Researcher: The target is the molybdopterin synthase sulfur carrier subunit from Alphaproteobacteria.

Target sequence: MNLKYFAWIAEIIDKREESLEIPSGIETIGQLIDYLSSIDEAYKKAFEKRKSIKFAVNRVLVNENELISKADEVAFFPPMTGG

Starting minibinder: SKKELIGFIERKIRLVEQFLARAEASKSPMKGAMLELFSYIKGLFENPLADVKAKPDAVVEPRIPAIKQAVQDYVDLMRDIAKDNGINVSDLPH

Predicted complex (target, then binder):
Amino acid sequence: MNLKYFAWIAEIIDKREESLEIPSGIETIGQLIDYLSSIDEAYKKAFEKRKSIKFAVNRVLVNENELISKADEVAFFPPMTGG
Amino acid sequence: SKKELIGFIERKIRLVEQFLARAEASKSPMKGAMLELFSYIKGLFENPLADVKAKPDAVVEPRIPAIKQAVQDYVDLMRDIAKDNGINVSDLPH
Repeated sequence: MNLKYFAWIAEIIDKREESLEIPSGIETIGQLIDYLSSIDEAYKKAFEKRKSIKFAVNRVLVNENELISKADEVAFFPPMTGG
Repeated sequence: SKKELIGFIERKIRLVEQFLARAEASKSPMKGAMLELFSYIKGLFENPLADVKAKPDAVVEPRIPAIKQAVQDYVDLMRDIAKDNGINVSDLPH
């Protein structure tokens, strides 16, 4: 799965993109965020205000309930400024 | 400088408007998705513009590199999407 991070999410994670193998059973963006938040404090901090974040799957804007697969590109679009 | 940042953001807002116009004229099956995403990105640039204008230089100056990088990353994303959907954007500024 290809992940793209923008703005202050990218700052906190210190990555603008990455390729990760996601465990089976992660089926939605909401579950993906929960998983990422569980494996590293940087992700947990970056997604703390996830209600303000828009998401895209394969470049289509979606909500947290959108189904995802291993081959998807998932992007996270926070507000331009976190503060 | 803060003044240079404001000019940079304003130029990129106009650039997003050009991406929107070309997506609107497009016959791509992804036209609706592009219009929605590009419109959202335009809003992401417009919201901080007023905030930056209102804040003191000392508050803005440390944030300039990160803000410019974020704006440029969104522009790069829009350019890639347009190109992947057969939209010629080679004449548009980076």

Modeller: All structures and effects on binding here are computed, and none has been tested experimentally.

Researcher: Binder Leu77, in helix 3, packs against target Phe6 and Phe77. How does L77Y affect recognition?

Modeller: Predicted recognition improves greatly, making this the best design so far. Tyrosine keeps those contacts, reaches target Lys4 and Glu73, and hydrogen-bonds to the glutamate. Its ring and hydroxyl probably suit an aromatic patch with a polar rim.

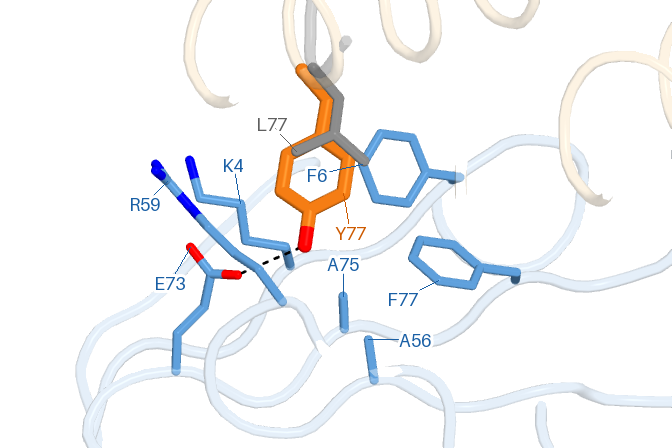
L77Y near target Phe6, Glu73 and Phe77, with the old side chain gray, the new one orange and target residues blue. Only one of the repeated predictions is pictured each time, with dashes for its possible hydrogen bonds; only those that persist from model to model count as bonds in the text.

Researcher: In helix 3, Ala70 contacts target Ala7, and Asp80 grazes target Arg59. Are A70V and D80W together beneficial?

Modeller: No, they are predicted to be highly detrimental. The complex has no reliable placement, so neither mutation can be singled out.

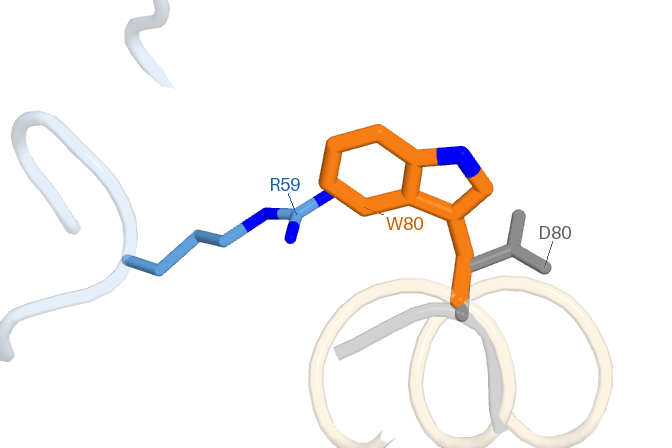
D80W beside target Arg59, overlaid on the earlier design's pose.

Researcher: Leu44, in helix 2, lightly touches the target from Phe77 to Met80. Is L44N positive, negative or null for affinity?

Modeller: Null, by prediction, so leucine stays. Asparagine packs against target Met80 and hydrogen-bonds to the Pro78 and Met80 backbone. Those bonds may only repay the cost of shedding water.

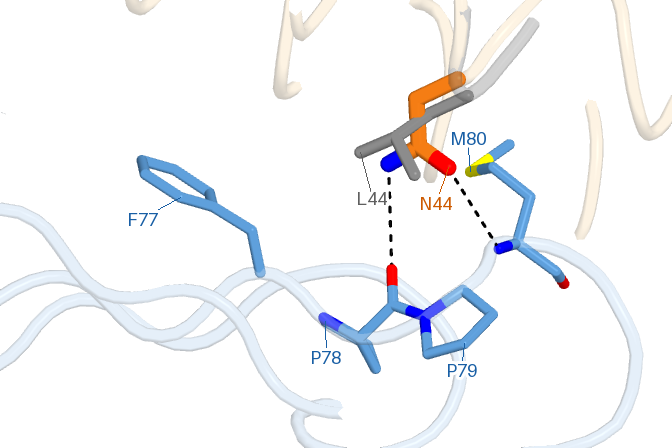
L44N beside target Phe77, Pro78, Pro79 and Met80.

Researcher: Back to Asp80, at the fringe of target Arg59. Should D80L bind worse than the best design so far?

Modeller: Yes, it is expected to bind worse. Leucine also only grazes the arginine, so contacts explain little. Losing a negative charge near a positive one may matter.

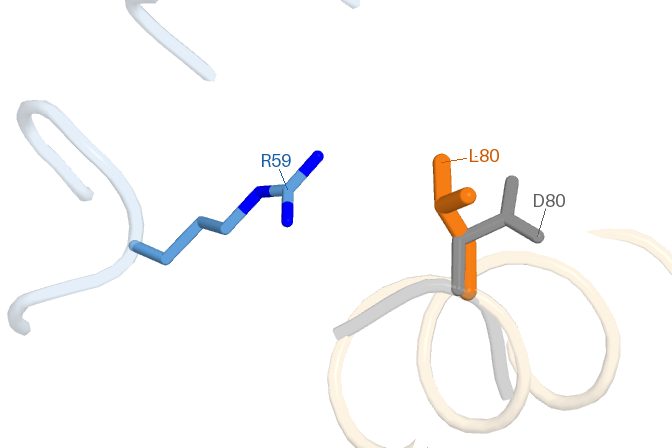
D80L beside target Arg59.

Researcher: Loop residue Met30 brushes target Asn58 and Val60, while Pro48 in helix 2 rests on target Met80. Do M30R and P48L together improve binding?

Modeller: Yes, predicted binding goes up, and both carry forward. Arg30 has no lasting target contact, Leu48 still meets Met80, and binder Asp51 gains contact with target Thr81. Replacing proline might steady the helix, but the credit cannot be divided.

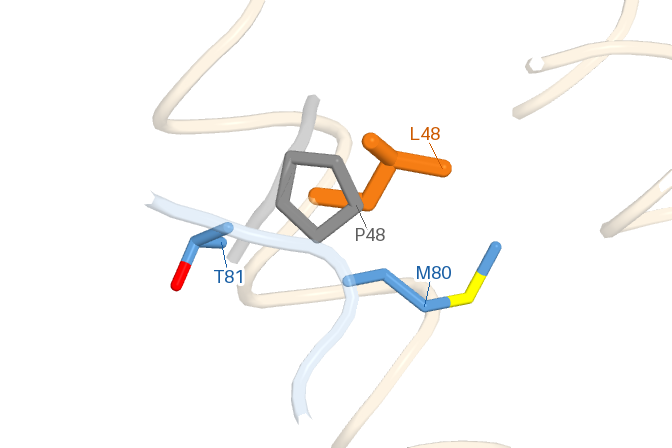
P48L near target Met80 and Thr81.

Researcher: Leu37, in helix 2, packs against target Arg59, Leu61 and Phe77. Does L37H do anything to binding?

Modeller: Yes, it sharply weakens predicted binding. Histidine keeps Leu61 and Phe77 but loses Arg59, and binder Tyr77 loses its hydrogen bond to target Glu73. A flat, polar ring probably fits this largely greasy site poorly.

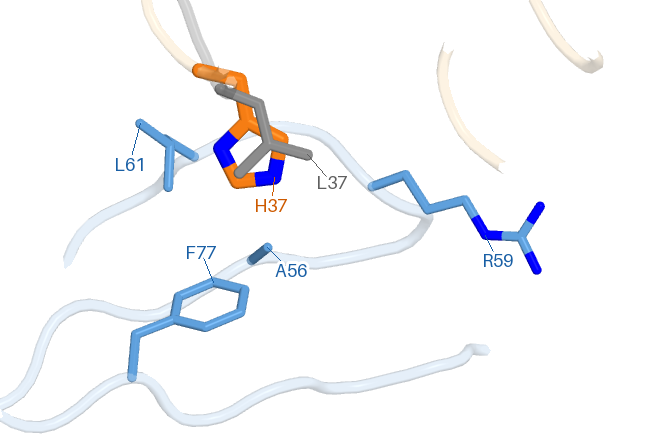
L37H among target Ala56, Arg59, Leu61 and Phe77.

Researcher: Asp73, in helix 3, contacts target Phe6 and forms a salt bridge with target Arg16. How does recognition change with D73E plus L37I, at that same leucine?

Modeller: It suffers badly in the prediction. Binder Glu73 keeps the salt bridge, but Ile37 misses target Phe77, and binder Tyr77 again loses its hydrogen bond. Isoleucine's different branching may be responsible, though the glutamate could contribute.

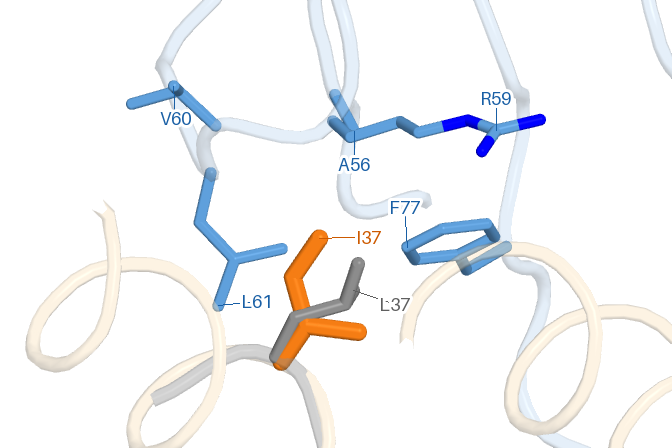
L37I near target Arg59, Leu61 and Phe77.

Researcher: Is L37F alone beneficial at that spot between target Arg59, Leu61 and Phe77?

Modeller: No, it is modelled as strongly detrimental. Phenylalanine loses Arg59, although binder Tyr77 and Asp80 pick it up. Taken together, these variants suggest that the site needs leucine's shape as well as its hydrophobicity.

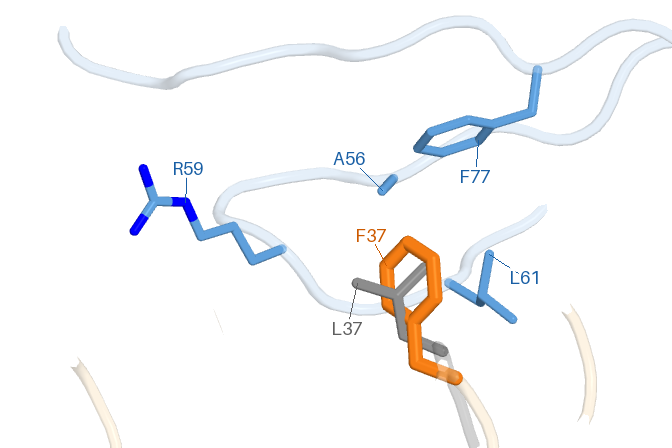
L37F among target Ala56, Arg59, Leu61 and Phe77.

Researcher: Ala70 sits against target Ala7. How would you rate A70N for affinity?

Modeller: Positive, by prediction, and it joins the best design so far. Asparagine keeps Ala7 and hydrogen-bonds to target Glu11 and Arg16. Its amide both donates and accepts, which likely suits these oppositely charged partners. Binder Asp51 and Lys55 also gain hydrogen bonds to the backbone of target Gly82 and Gly83, respectively.

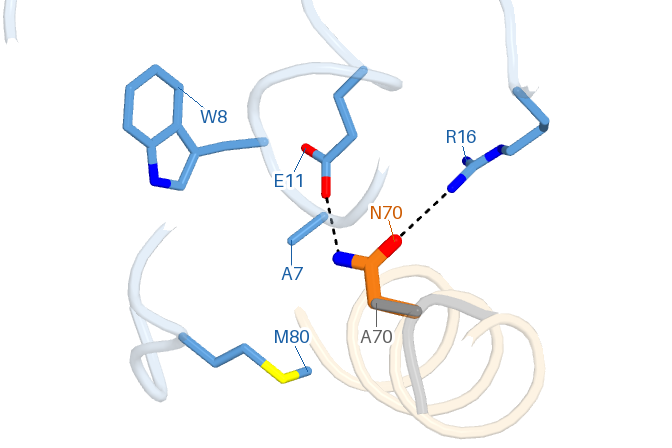
A70N near target Ala7, Glu11 and Arg16.

Researcher: Ala66, in helix 3, only just reaches target Glu11. Should A66K bind worse?

Modeller: No, predicted binding is about the same, and alanine stays. Lysine lies against Glu11 without forming a salt bridge, perhaps adding little because binder Arg63 already pairs with that glutamate.

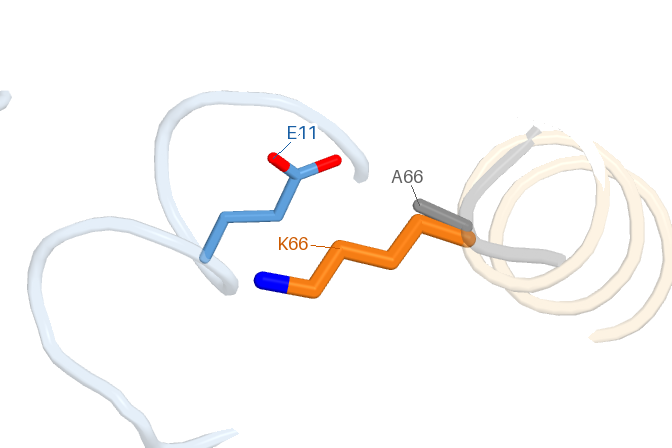
A66K beside target Glu11.

Researcher: Binder Tyr77 contacts target Phe6, Glu73 and Phe77, hydrogen-bonding to the glutamate. Does the reversal Y77L improve binding?

Modeller: No, it is predicted to bind far worse, with no dependable docking arrangement. The other retained mutations apparently cannot make up for the ring and hydroxyl.

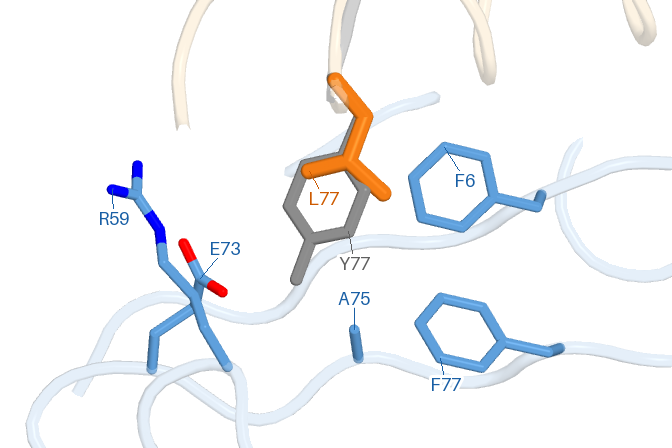
Y77L near target Phe6, Glu73 and Phe77, overlaid on the earlier design's pose.

Researcher: Ile81, in helix 3, leans on target Arg59. Does I81D change binding at all?

Modeller: Yes, it weakens modelled binding. Aspartate forms a salt bridge with Arg59, but binder Leu37 loses that arginine and binder Tyr77 packs less against target Glu73. Nonpolar packing here seems worth more than another charge pair.

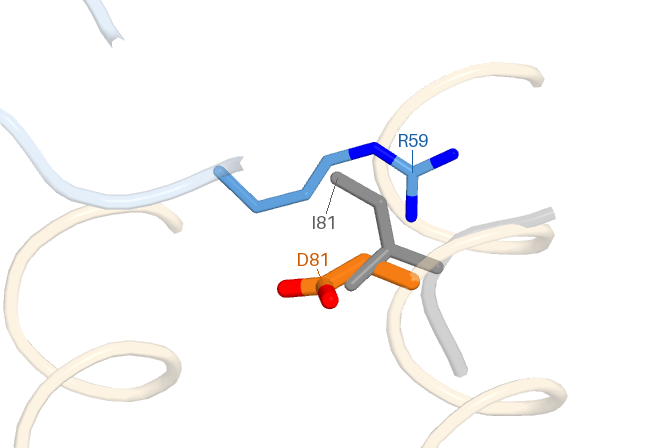
I81D beside target Arg59.

Researcher: Glu36, in helix 2, now only skims target Leu61. What does E36N do to recognition?

Modeller: Predicted recognition is essentially unchanged, so glutamate stays. Asparagine skims Leu61 too, suggesting a peripheral position.

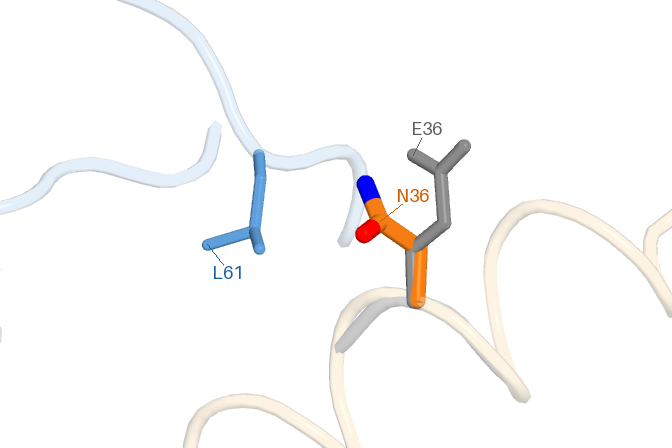
E36N beside target Leu61.

Researcher: Leu44 brushes the target from Phe77 to Met80, while Asn70 touches target Ala7 and bonds to Glu11 and Arg16. Is L44N with N70H beneficial?

Modeller: No, the predicted loss is large. Asn44 makes the same backbone bonds as before. His70 keeps Ala7 and Glu11 but loses Arg16, and the binder's bonds to target Gly82 and Gly83 disappear. Histidine is the likelier cause, since L44N alone was neutral, albeit in an earlier design.

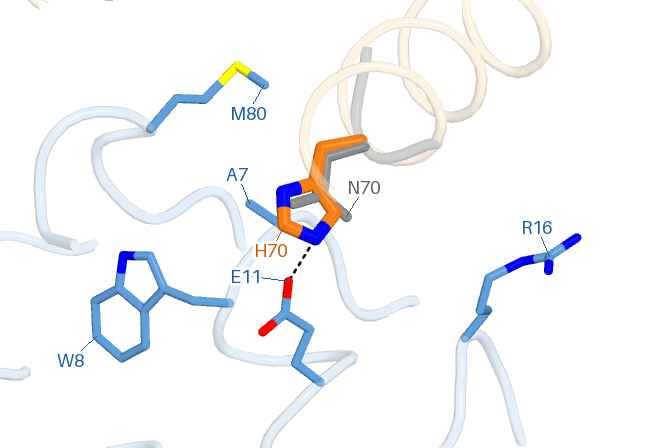
N70H near target Ala7, Glu11 and Arg16.

Researcher: Leu48 contacts target Met80 and Thr81, and Asn70 bridges target Glu11 and Arg16. How do L48W and N70V together rate for affinity?

Modeller: Strongly negative, the prediction says. The binder shifts, both new residues touch target Ala7, and valine cannot make asparagine's hydrogen bonds. Binder Phe45 also loses target Met80. Added bulk, lost polarity or both could be responsible.

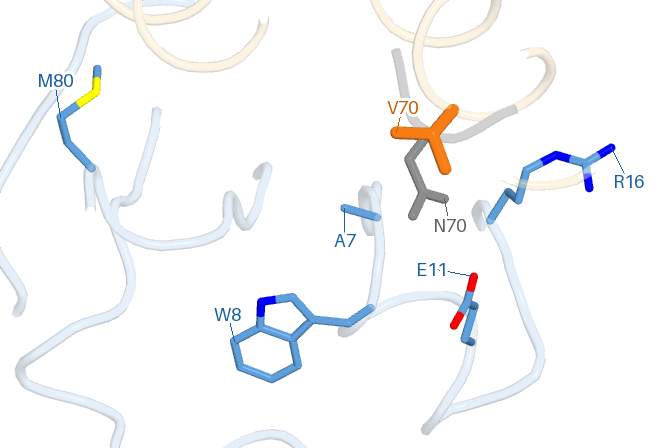
N70V near target Ala7, Glu11 and Arg16.

Researcher: Should L44Y, replacing that light contact with the target's Phe77 to Met80 stretch, bind worse?

Modeller: No, it is expected to bind about the same and is not kept. Tyr44 packs against target Pro78 and Met80, and binder Tyr40 bonds to their backbone. However, binder Phe45 and Leu48 lose Met80, and Tyr40 loses packing on target Phe77, so gains and losses probably cancel.

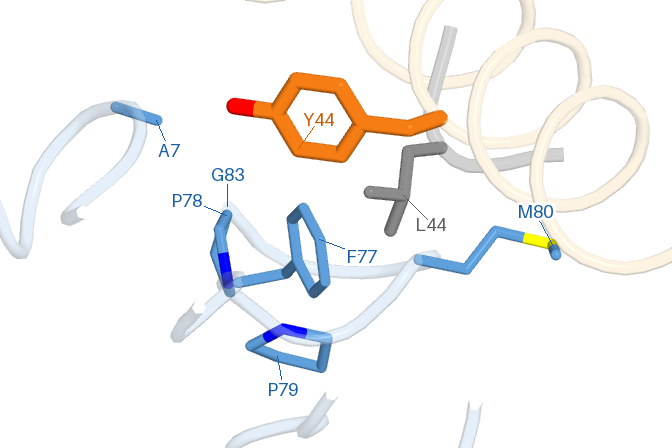
L44Y near target Phe77, Pro78, Pro79 and Met80.

Researcher: Leu48 lies against target Met80 and Thr81, and Ala66 is just within reach of target Glu11. Do L48F and A66F together improve binding?

Modeller: No, predicted binding is worse. Phe66 meets Glu11, but Phe48 has no stable target contact, binder Phe45 loses Met80, and binder Asp51 loses target Thr81 and Gly82. This echoes the Trp48 candidate and hints that rings fit poorly at 48, though neither mutation is isolated.

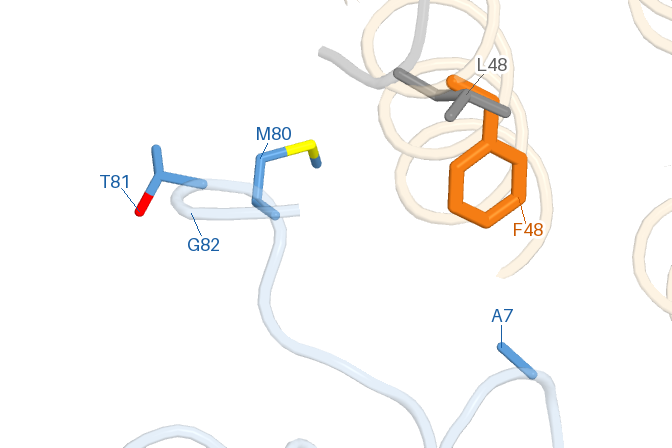
L48F near target Met80, Thr81 and Gly82.

Researcher: Phe45, in helix 2, touches target Met80, while Tyr77 contacts target Phe6 and Phe77 and bonds to Glu73. Do F45Y and Y77W together affect binding?

Modeller: Yes, they weaken it in the model. Tyr45 keeps Met80, and Trp77 retains tyrosine's contacts while adding target Lys4, Arg59 and Ala75. The contacts do not explain the decline, and either mutation could cause it.

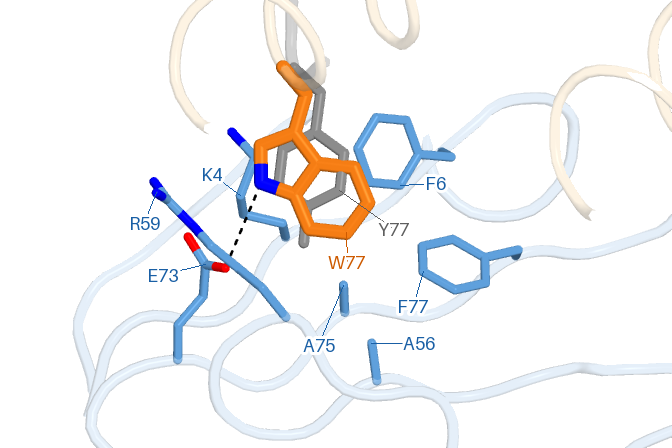
Y77W near target Phe6, Arg59, Glu73, Ala75 and Phe77.

Researcher: Which design is best overall?

Modeller: The one carrying L77Y, M30R, P48L and A70N. It is predicted to bind far better than the starting design, with a confidently modelled interface.

Final sequence: SKKELIGFIERKIRLVEQFLARAEASKSPRKGAMLELFSYIKGLFENLLADVKAKPDAVVEPRIPAIKQNVQDYVDYMRDIAKDNGINVSDLPH

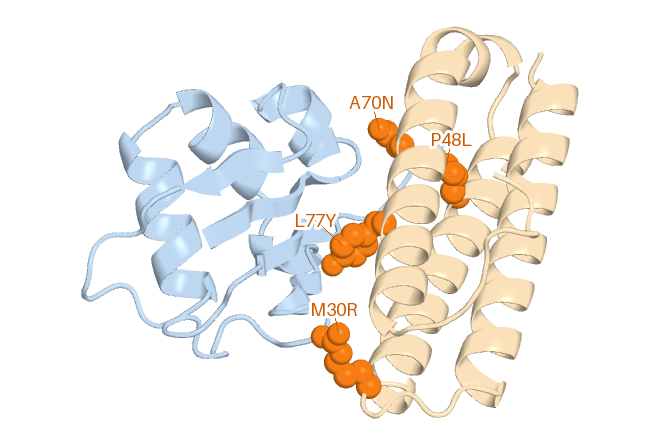
The whole final complex, with the target pale blue, the binder pale orange and the mutated side chains as orange spheres.

Researcher: What does this target want from a binder?

Modeller: The predictions favor a hydrophobic center with well-placed polar groups around it. Binder position 77 favors tyrosine, covering target Phe6 and Phe77 while bonding to Glu73. Position 37 favors leucine against target Leu61 and Phe77, and 70 favors asparagine between target Glu11 and Arg16. Binder Tyr40 and Tyr74 add aromatic packing on target Phe77, and binder Phe45 and Leu48 cover target Met80, though their separate contributions are unresolved.

Around the edge, binder Arg63, Asp73 and Asp84 pair with target Glu11, Arg16 and Arg59, respectively, while binder Asp51 and Lys55 hold the target's terminal glycines. Near target Arg59, the models prefer isoleucine at binder position 81 and aspartate at 80. Positions 36, 44 and 66 tolerate the single mutations tried, without gain.

The predictions argue against rings at 37, leucine at 77 and charge at 81. Less certainly, since these came with other mutations, they disfavor isoleucine at 37, aromatics at 48, and valine or histidine at 70.